Researcher: The target is UPF0147 protein Kcr_1432, from the TACK group.

Target sequence: MVTKKSEKIKEYEALLSEAIQRLDRISQDRSVPRNIRRATTEAIEVLRDERNSYGVRSNKAISILNDIVNDINMPFPTRSEILLIVGLLEKIKD

Starting minibinder: SESLADYVPPEDRPLAREVVSAARILVRAGNMINALWLFIDFFGEKADPEFKREVQPLRDPFYKALRSGDPEEKRRYLDEASRHYRELMRRDRQ

Predicted structure:
């Protein structure tokens, strides 16, 4: 039997897992500029920091990603991917 | 009514559905600029020529809003882009 709180936790864990997977693909993509790859690694680190609530982890990662989304050297496919990841993380509301 | 995913090639339709969903989430979260960026970037690149022409009017006011140093001018351009965005989004599953 799944409670309402248990379903929410499953949802947040699934969202975090998918966000991390997508960020990791960017971090390993050599065609992506180094500063952007570094930011995706930092976002993964904050998403994995279990000392923080789901909401705090999400907001910290969103802040990191928003700081690089305005980079004029950002490749088109990469900006779209980052914004999709931000959309996933925005579903996490404590 | 139609789905906006119908305006892209079949191989891109799953991604188009993600883009539309993420854009709605970003708007609800107060991130209109990121929603417009994601929408313009994706459909401006992947849509068929006819829909690309319908997205094109979003670009000018959006980029003027990004570059504007005057808060009132920025707001006017962002409102213009947002109205056109909403007109296009109404085609997607009312």

Modeller: All structures and binding effects here come from computer predictions, not laboratory measurements.

Researcher: Is D41F, in the binder's second helix, bad news for binding?

Modeller: Yes, very bad news in the prediction. Binder Asp41 forms a salt bridge with target Arg79 and rests against target Phe76. Phenylalanine cannot pair with that positive charge, which may explain why the variant has no reliably modelled position on the target.

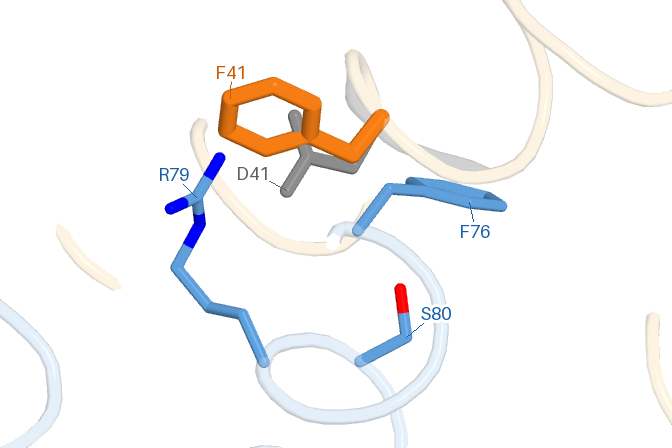
D41F overlaid on the earlier design's pose, with the old side chain gray, the new one orange, and target Phe76, Arg79 and Ser80 blue. Dashes in these pictures mark polar contacts in a single prediction; the description keeps to bonds found in a majority of the models.

Researcher: Tell me plainly whether E18F with F42Q helps or harms binding.

Modeller: It harms predicted binding greatly. Binder Glu18, in the first helix, pairs with target Arg22, while binder Phe42, in the second, grazes target Phe76. With both replaced, the binder's placement becomes uncertain. Losing the salt bridge is a plausible cause, but the two effects cannot be separated.

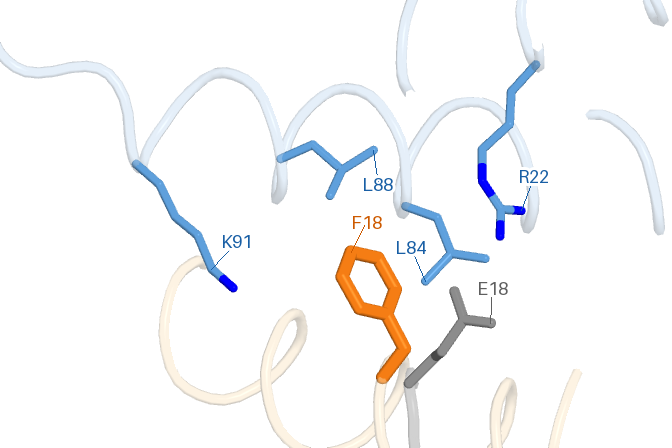
E18F with target Arg22, Leu84, Leu88 and Lys91.

Researcher: Estimate whether L38V, in the second helix, improves, impairs or maintains binding.

Modeller: It likely impairs it, by a large computed margin. Binder Leu38 lies against target Ser80, Leu83 and Leu84, whereas valine keeps only Leu83. Both side chains are hydrophobic, so the problem is probably reach: valine is too short to cover this patch.

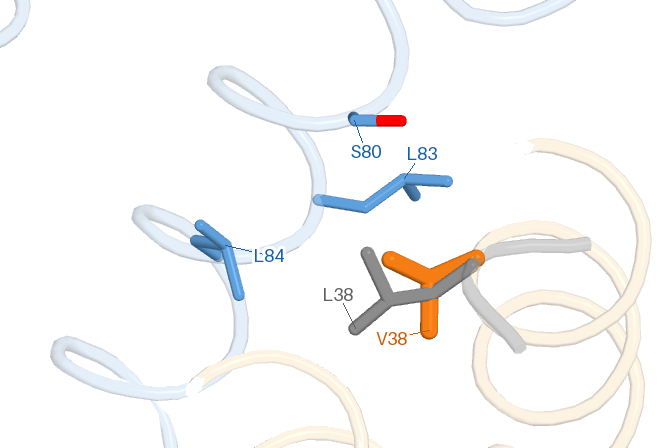
L38V with target Ser80, Leu83 and Leu84.

Researcher: Does A22L, in the first helix, represent an improvement?

Modeller: No, a large predicted regression. Binder Ala22 only just meets target Leu84, and with leucine no dependable arrangement of the complex emerges. A light contact need not mean spare room, and the helices may sit too close here for a larger side chain.

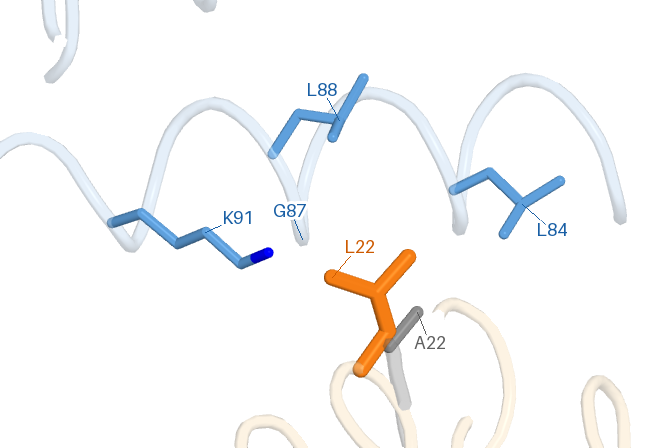
A22L with target Leu84, Gly87, Leu88 and Lys91.

Researcher: Would D41W be bad news for binding?

Modeller: Yes, it is modelled as far worse than the starting design. Binder Trp41 lies against target Phe76 and Arg79, and binder Glu18 picks up target Leu84, but the salt bridge to Arg79 is gone. As with phenylalanine, an aromatic ring seems a poor exchange for the negative charge.

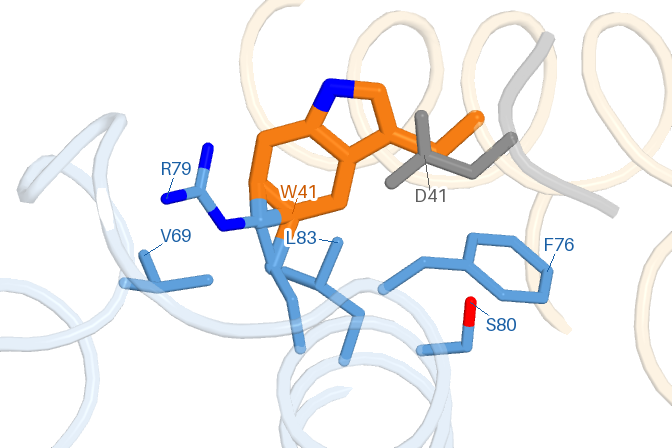
D41W with target Val69, Phe76, Arg79, Ser80 and Leu83.

Researcher: Does L15K together with R93P help or harm?

Modeller: It helps, according to the prediction. In the binder's first helix, Leu15 merely brushes target Leu84. Lys15 forms a salt bridge with target Glu81, though it also approaches the like charge of target Arg22, and binder Glu18 gains packing against Leu84. Binder position 93, in a loop, has no lasting target contact as either residue. The new charge pair is the likelier explanation, but neither substitution appears alone. Both carry forward into the best design so far.

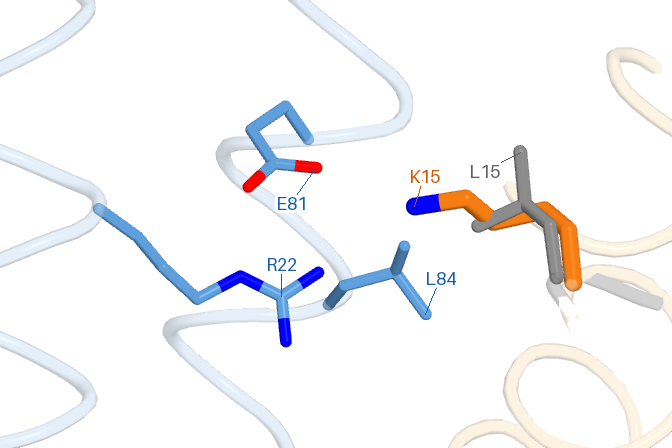
L15K with target Arg22, Glu81 and Leu84.

Researcher: Would you expect adding A23L, in the first helix, to improve, impair or maintain binding?

Modeller: It is expected to improve binding, and it is kept. Neither alanine nor leucine here makes a stable contact with the target, and binder Trp37 even loses its packing against target Asn70. The contacts do not explain this gain.

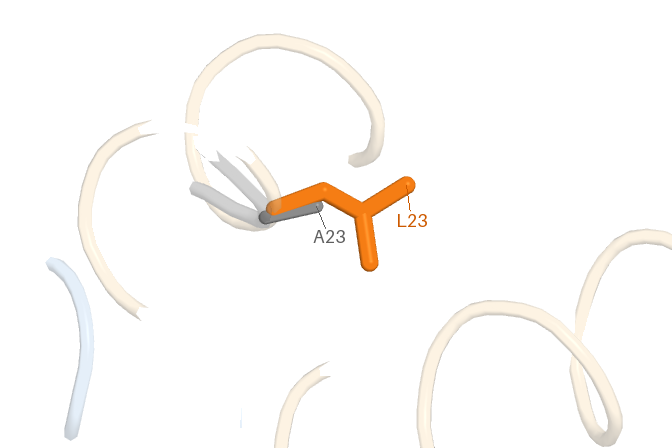
A23L, with no target residue near enough to be drawn.

Researcher: Is L26W, also in the first helix, an improvement on that design?

Modeller: No, a severe regression in computed binding. Binder Leu26 sits against target Val86. Tryptophan retains that contact and reaches target Leu83, but binder Ala29 comes away from target Glu90. The large ring may be disturbing the fit of its neighbours.

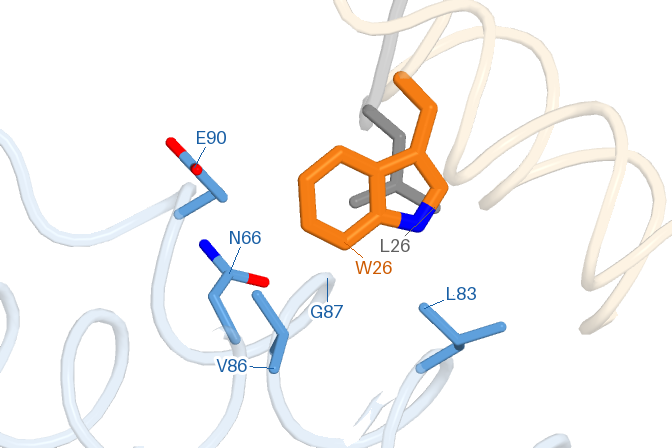
L26W with target Asn66, Leu83, Val86, Gly87 and Glu90.

Researcher: Tell me whether V19E, in the same helix, helps or harms.

Modeller: It harms modelled binding badly. Binder Val19 lightly touches target Leu84, and the glutamate variant cannot be placed on the target with confidence. A charge beside that hydrophobic side chain probably gives up favourable interactions with water and gets little back.

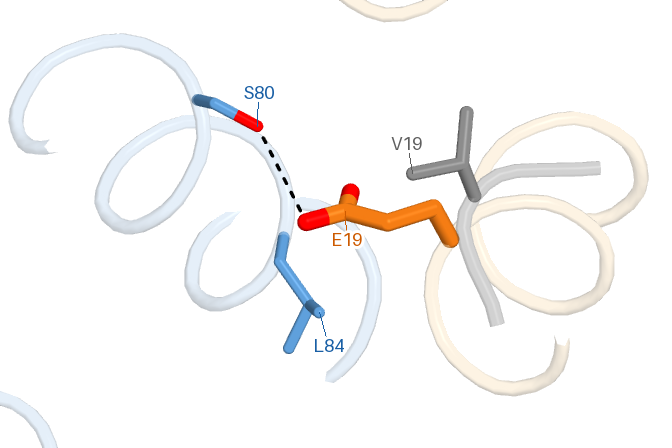
V19E with target Ser80 and Leu84.

Researcher: Is L26T likely to improve, impair or maintain binding?

Modeller: To impair it, the prediction says. Where binder Leu26 leans on target Val86, threonine only skims target Gly87 and Glu90. Binder Ile25 also loses Gly87, although binder Val19 gains target Leu84. Taken with the tryptophan result, this suggests that position 26 needs a hydrophobic side chain of about leucine's size.

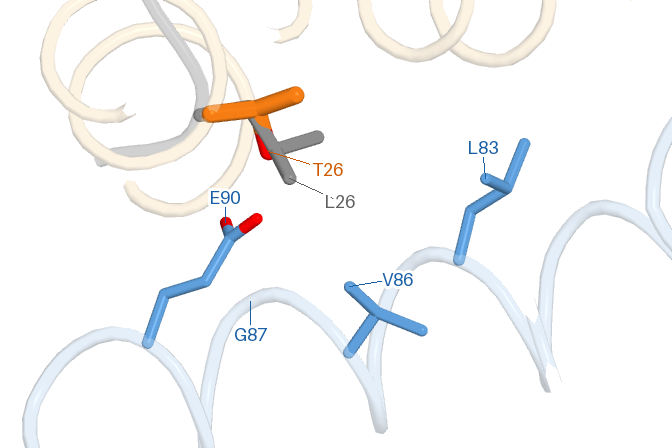
L26T with target Leu83, Val86, Gly87 and Glu90.

Researcher: Does the A22F variant represent an improvement?

Modeller: No, predicted binding falls sharply. Unlike the small alanine, binder Phe22 presses against target Leu84, Gly87 and Leu88. Binder Trp37 regains target Asn70, while binder Glu18 loses Leu84. Since leucine also fares badly here, bulk probably interferes with how the helices settle together, even when it adds contacts.

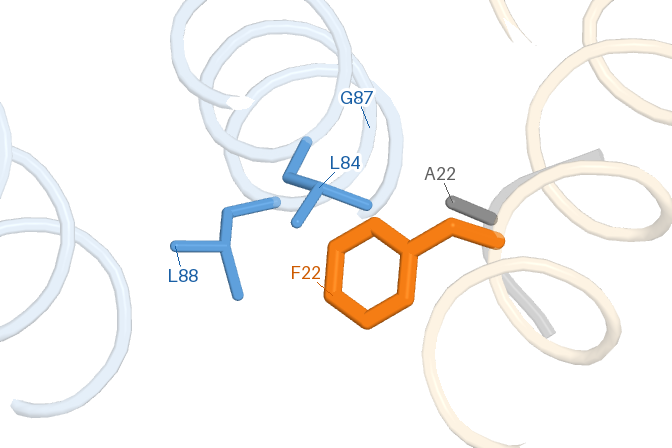
A22F with target Leu84, Gly87 and Leu88.

Researcher: Is I25A, in the first helix, bad news?

Modeller: Yes, it is predicted to bind less well than the best design so far. Binder Ile25 covers target Gly87 and Lys91, and alanine keeps only Lys91. Binder Ser21 gains a hydrogen bond to Lys91 and binder Ala22 settles against target Leu84 and Gly87, while binder Glu18 loses Leu84. Those gains apparently cannot replace isoleucine's cover over the glycine, which has no side chain to fill the space.

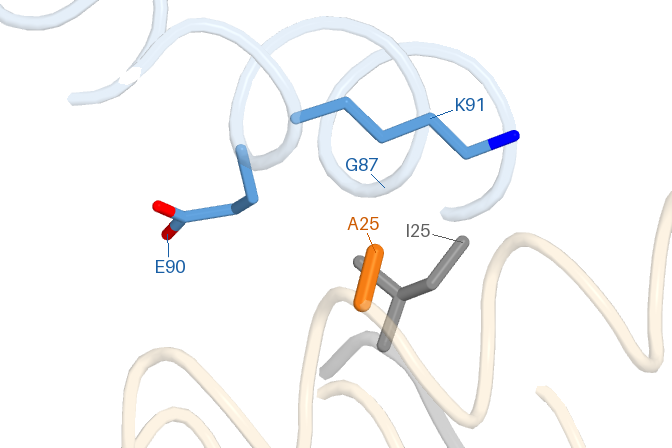
I25A with target Gly87, Glu90 and Lys91.

Researcher: Does N31R, in the loop between the first two helices, help or harm?

Modeller: It helps predicted binding and joins the best design so far. Binder Asn31 makes only glancing contact with target Asn66, Val86 and Glu90. Arginine lies along Glu90 and forms a salt bridge with it, so its length and positive charge seem well matched to this spot. Binder Trp37 also gains packing against target Asn70 and Ile72.

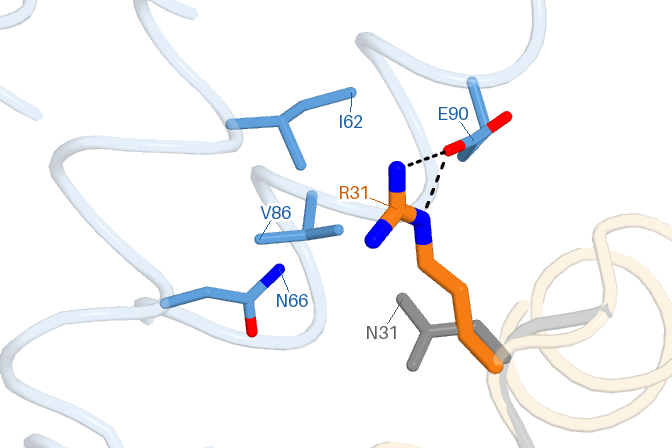
N31R with target Ile62, Asn66, Val86 and Glu90.

Researcher: Estimate whether R31V then improves, impairs or maintains binding.

Modeller: It likely impairs it, with a steep predicted drop. Valine makes no persistent target contact, so the bridge to target Glu90 disappears. Binder Trp37 loses target Asn70 and Ile72, although binder Asp41 regains target Phe76. This supports the idea that the loop benefits from a long, positive side chain.

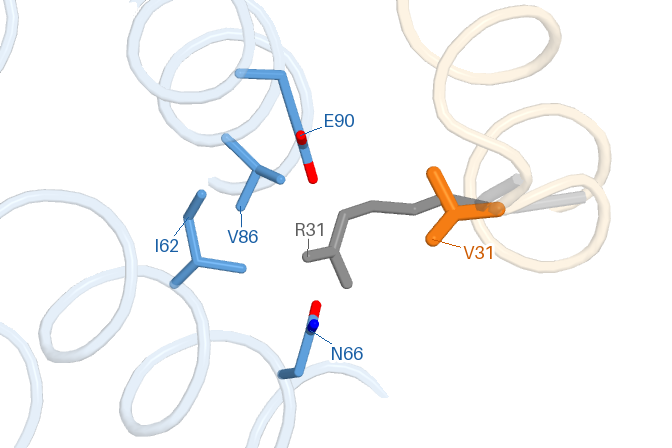
R31V with target Ile62, Asn66, Val86 and Glu90.

Researcher: Is E18K combined with D41G an improvement?

Modeller: No, a major regression in the model. Binder Lys18 pairs with the target's own Glu18, but now puts a like charge beside target Arg22, this position's former partner. Binder Gly41 loses the bridge to target Arg79 and scarcely reaches target Phe76 and Ser80. Nearby packing shifts too, with Phe76 gaining binder Trp37 and losing binder Glu45. Either lost charge pair could matter, as could glycine's tendency to loosen a helix.

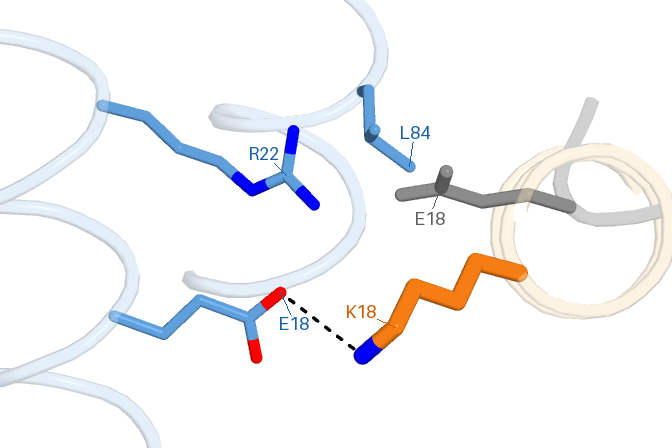
Binder substitution E18K with target Glu18, Arg22 and Leu84.

Researcher: Is I33Q, in the second helix, bad news for binding?

Modeller: No, neither good nor bad: predicted binding is about the same, and the substitution is not kept. Binder Ile33 grazes target Asn70, and glutamine forms a hydrogen bond with it. That bond may be worth little more than the bonds to water it replaces. The negative Glu18 side chains of binder and target also draw close.

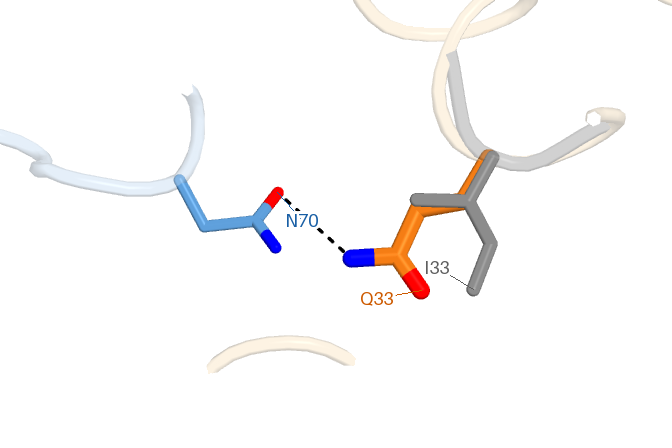
I33Q with target Asn70.

Researcher: Tell me plainly whether A29Q with L66T helps or harms.

Modeller: It harms computed binding. Binder Ala29, in the first helix, rests on target Glu90. Glutamine keeps that contact and adds packing and a hydrogen bond with target Lys93. However, binder Lys46 loses target Phe76, and the two Glu18 residues again approach each other. Binder position 66, in the third helix, has no consistent target contact either way. Threonine there might weaken the binder's fold, but neither substitution can be singled out.

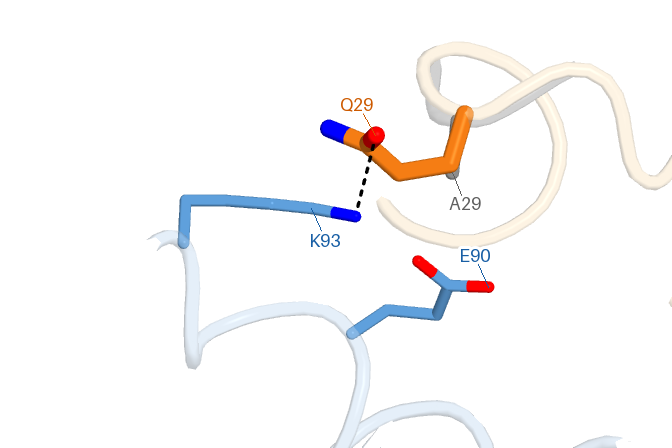
A29Q with target Glu90 and Lys93.

Researcher: Would D41M improve, impair or maintain binding?

Modeller: It is expected to impair it. Methionine lies against target Phe76 and Arg79 but lacks aspartate's salt bridge. Binder Lys15 also loses its bridge to target Glu81, and binder Trp37 its packing with target Asn70 and Ile72, though binder Leu26 gains target Gly87. The drop is smaller than with the aromatic residues, yet again points to a need for negative charge.

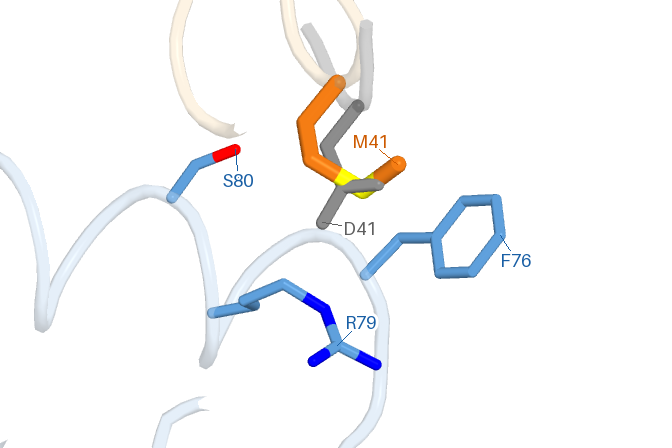
D41M with target Phe76, Arg79 and Ser80.

Researcher: Which design is best overall?

Modeller: The one carrying L15K, A23L, N31R and R93P. It is predicted to bind far better than the start, and its interface is modelled with confidence.

Final sequence: SESLADYVPPEDRPKAREVVSALRILVRAGRMINALWLFIDFFGEKADPEFKREVQPLRDPFYKALRSGDPEEKRRYLDEASRHYRELMRRDPQ

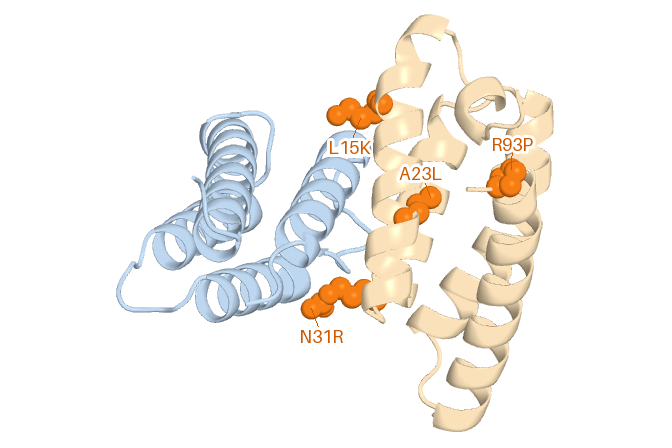
The whole final complex, with the target pale blue, the binder pale orange and the side chains that differ from the start as orange spheres.

Researcher: What does this target want from a binder?

Modeller: The predictions favour a closely fitted hydrophobic centre. Binder Leu38 covers target Ser80 and Leu83, binder Leu26 meets target Val86, binder Ile25 spans target Gly87 and Lys91, and binder Val19 meets target Leu84. Binder Asn34 and Trp37 add packing and hydrogen bonds, the latter to target Asn66 and Asn70 respectively, though no variant tests them.

Around that centre, they favour complementary charges, most clearly binder Asp41 with target Arg79 and binder Arg31 with target Glu90. Binder Glu18 with target Arg22 and binder Lys15 with target Glu81 fit the pattern, but that evidence comes from paired substitutions. Leucine at binder position 23 is also favoured, for no reason visible at the interface.

On the binder, the predictions argue against bulk at 22, a negative charge at 19, shorter side chains at 25, 26 or 38, tryptophan at 26, and trading the charge at 31 or 41 for a hydrophobic group.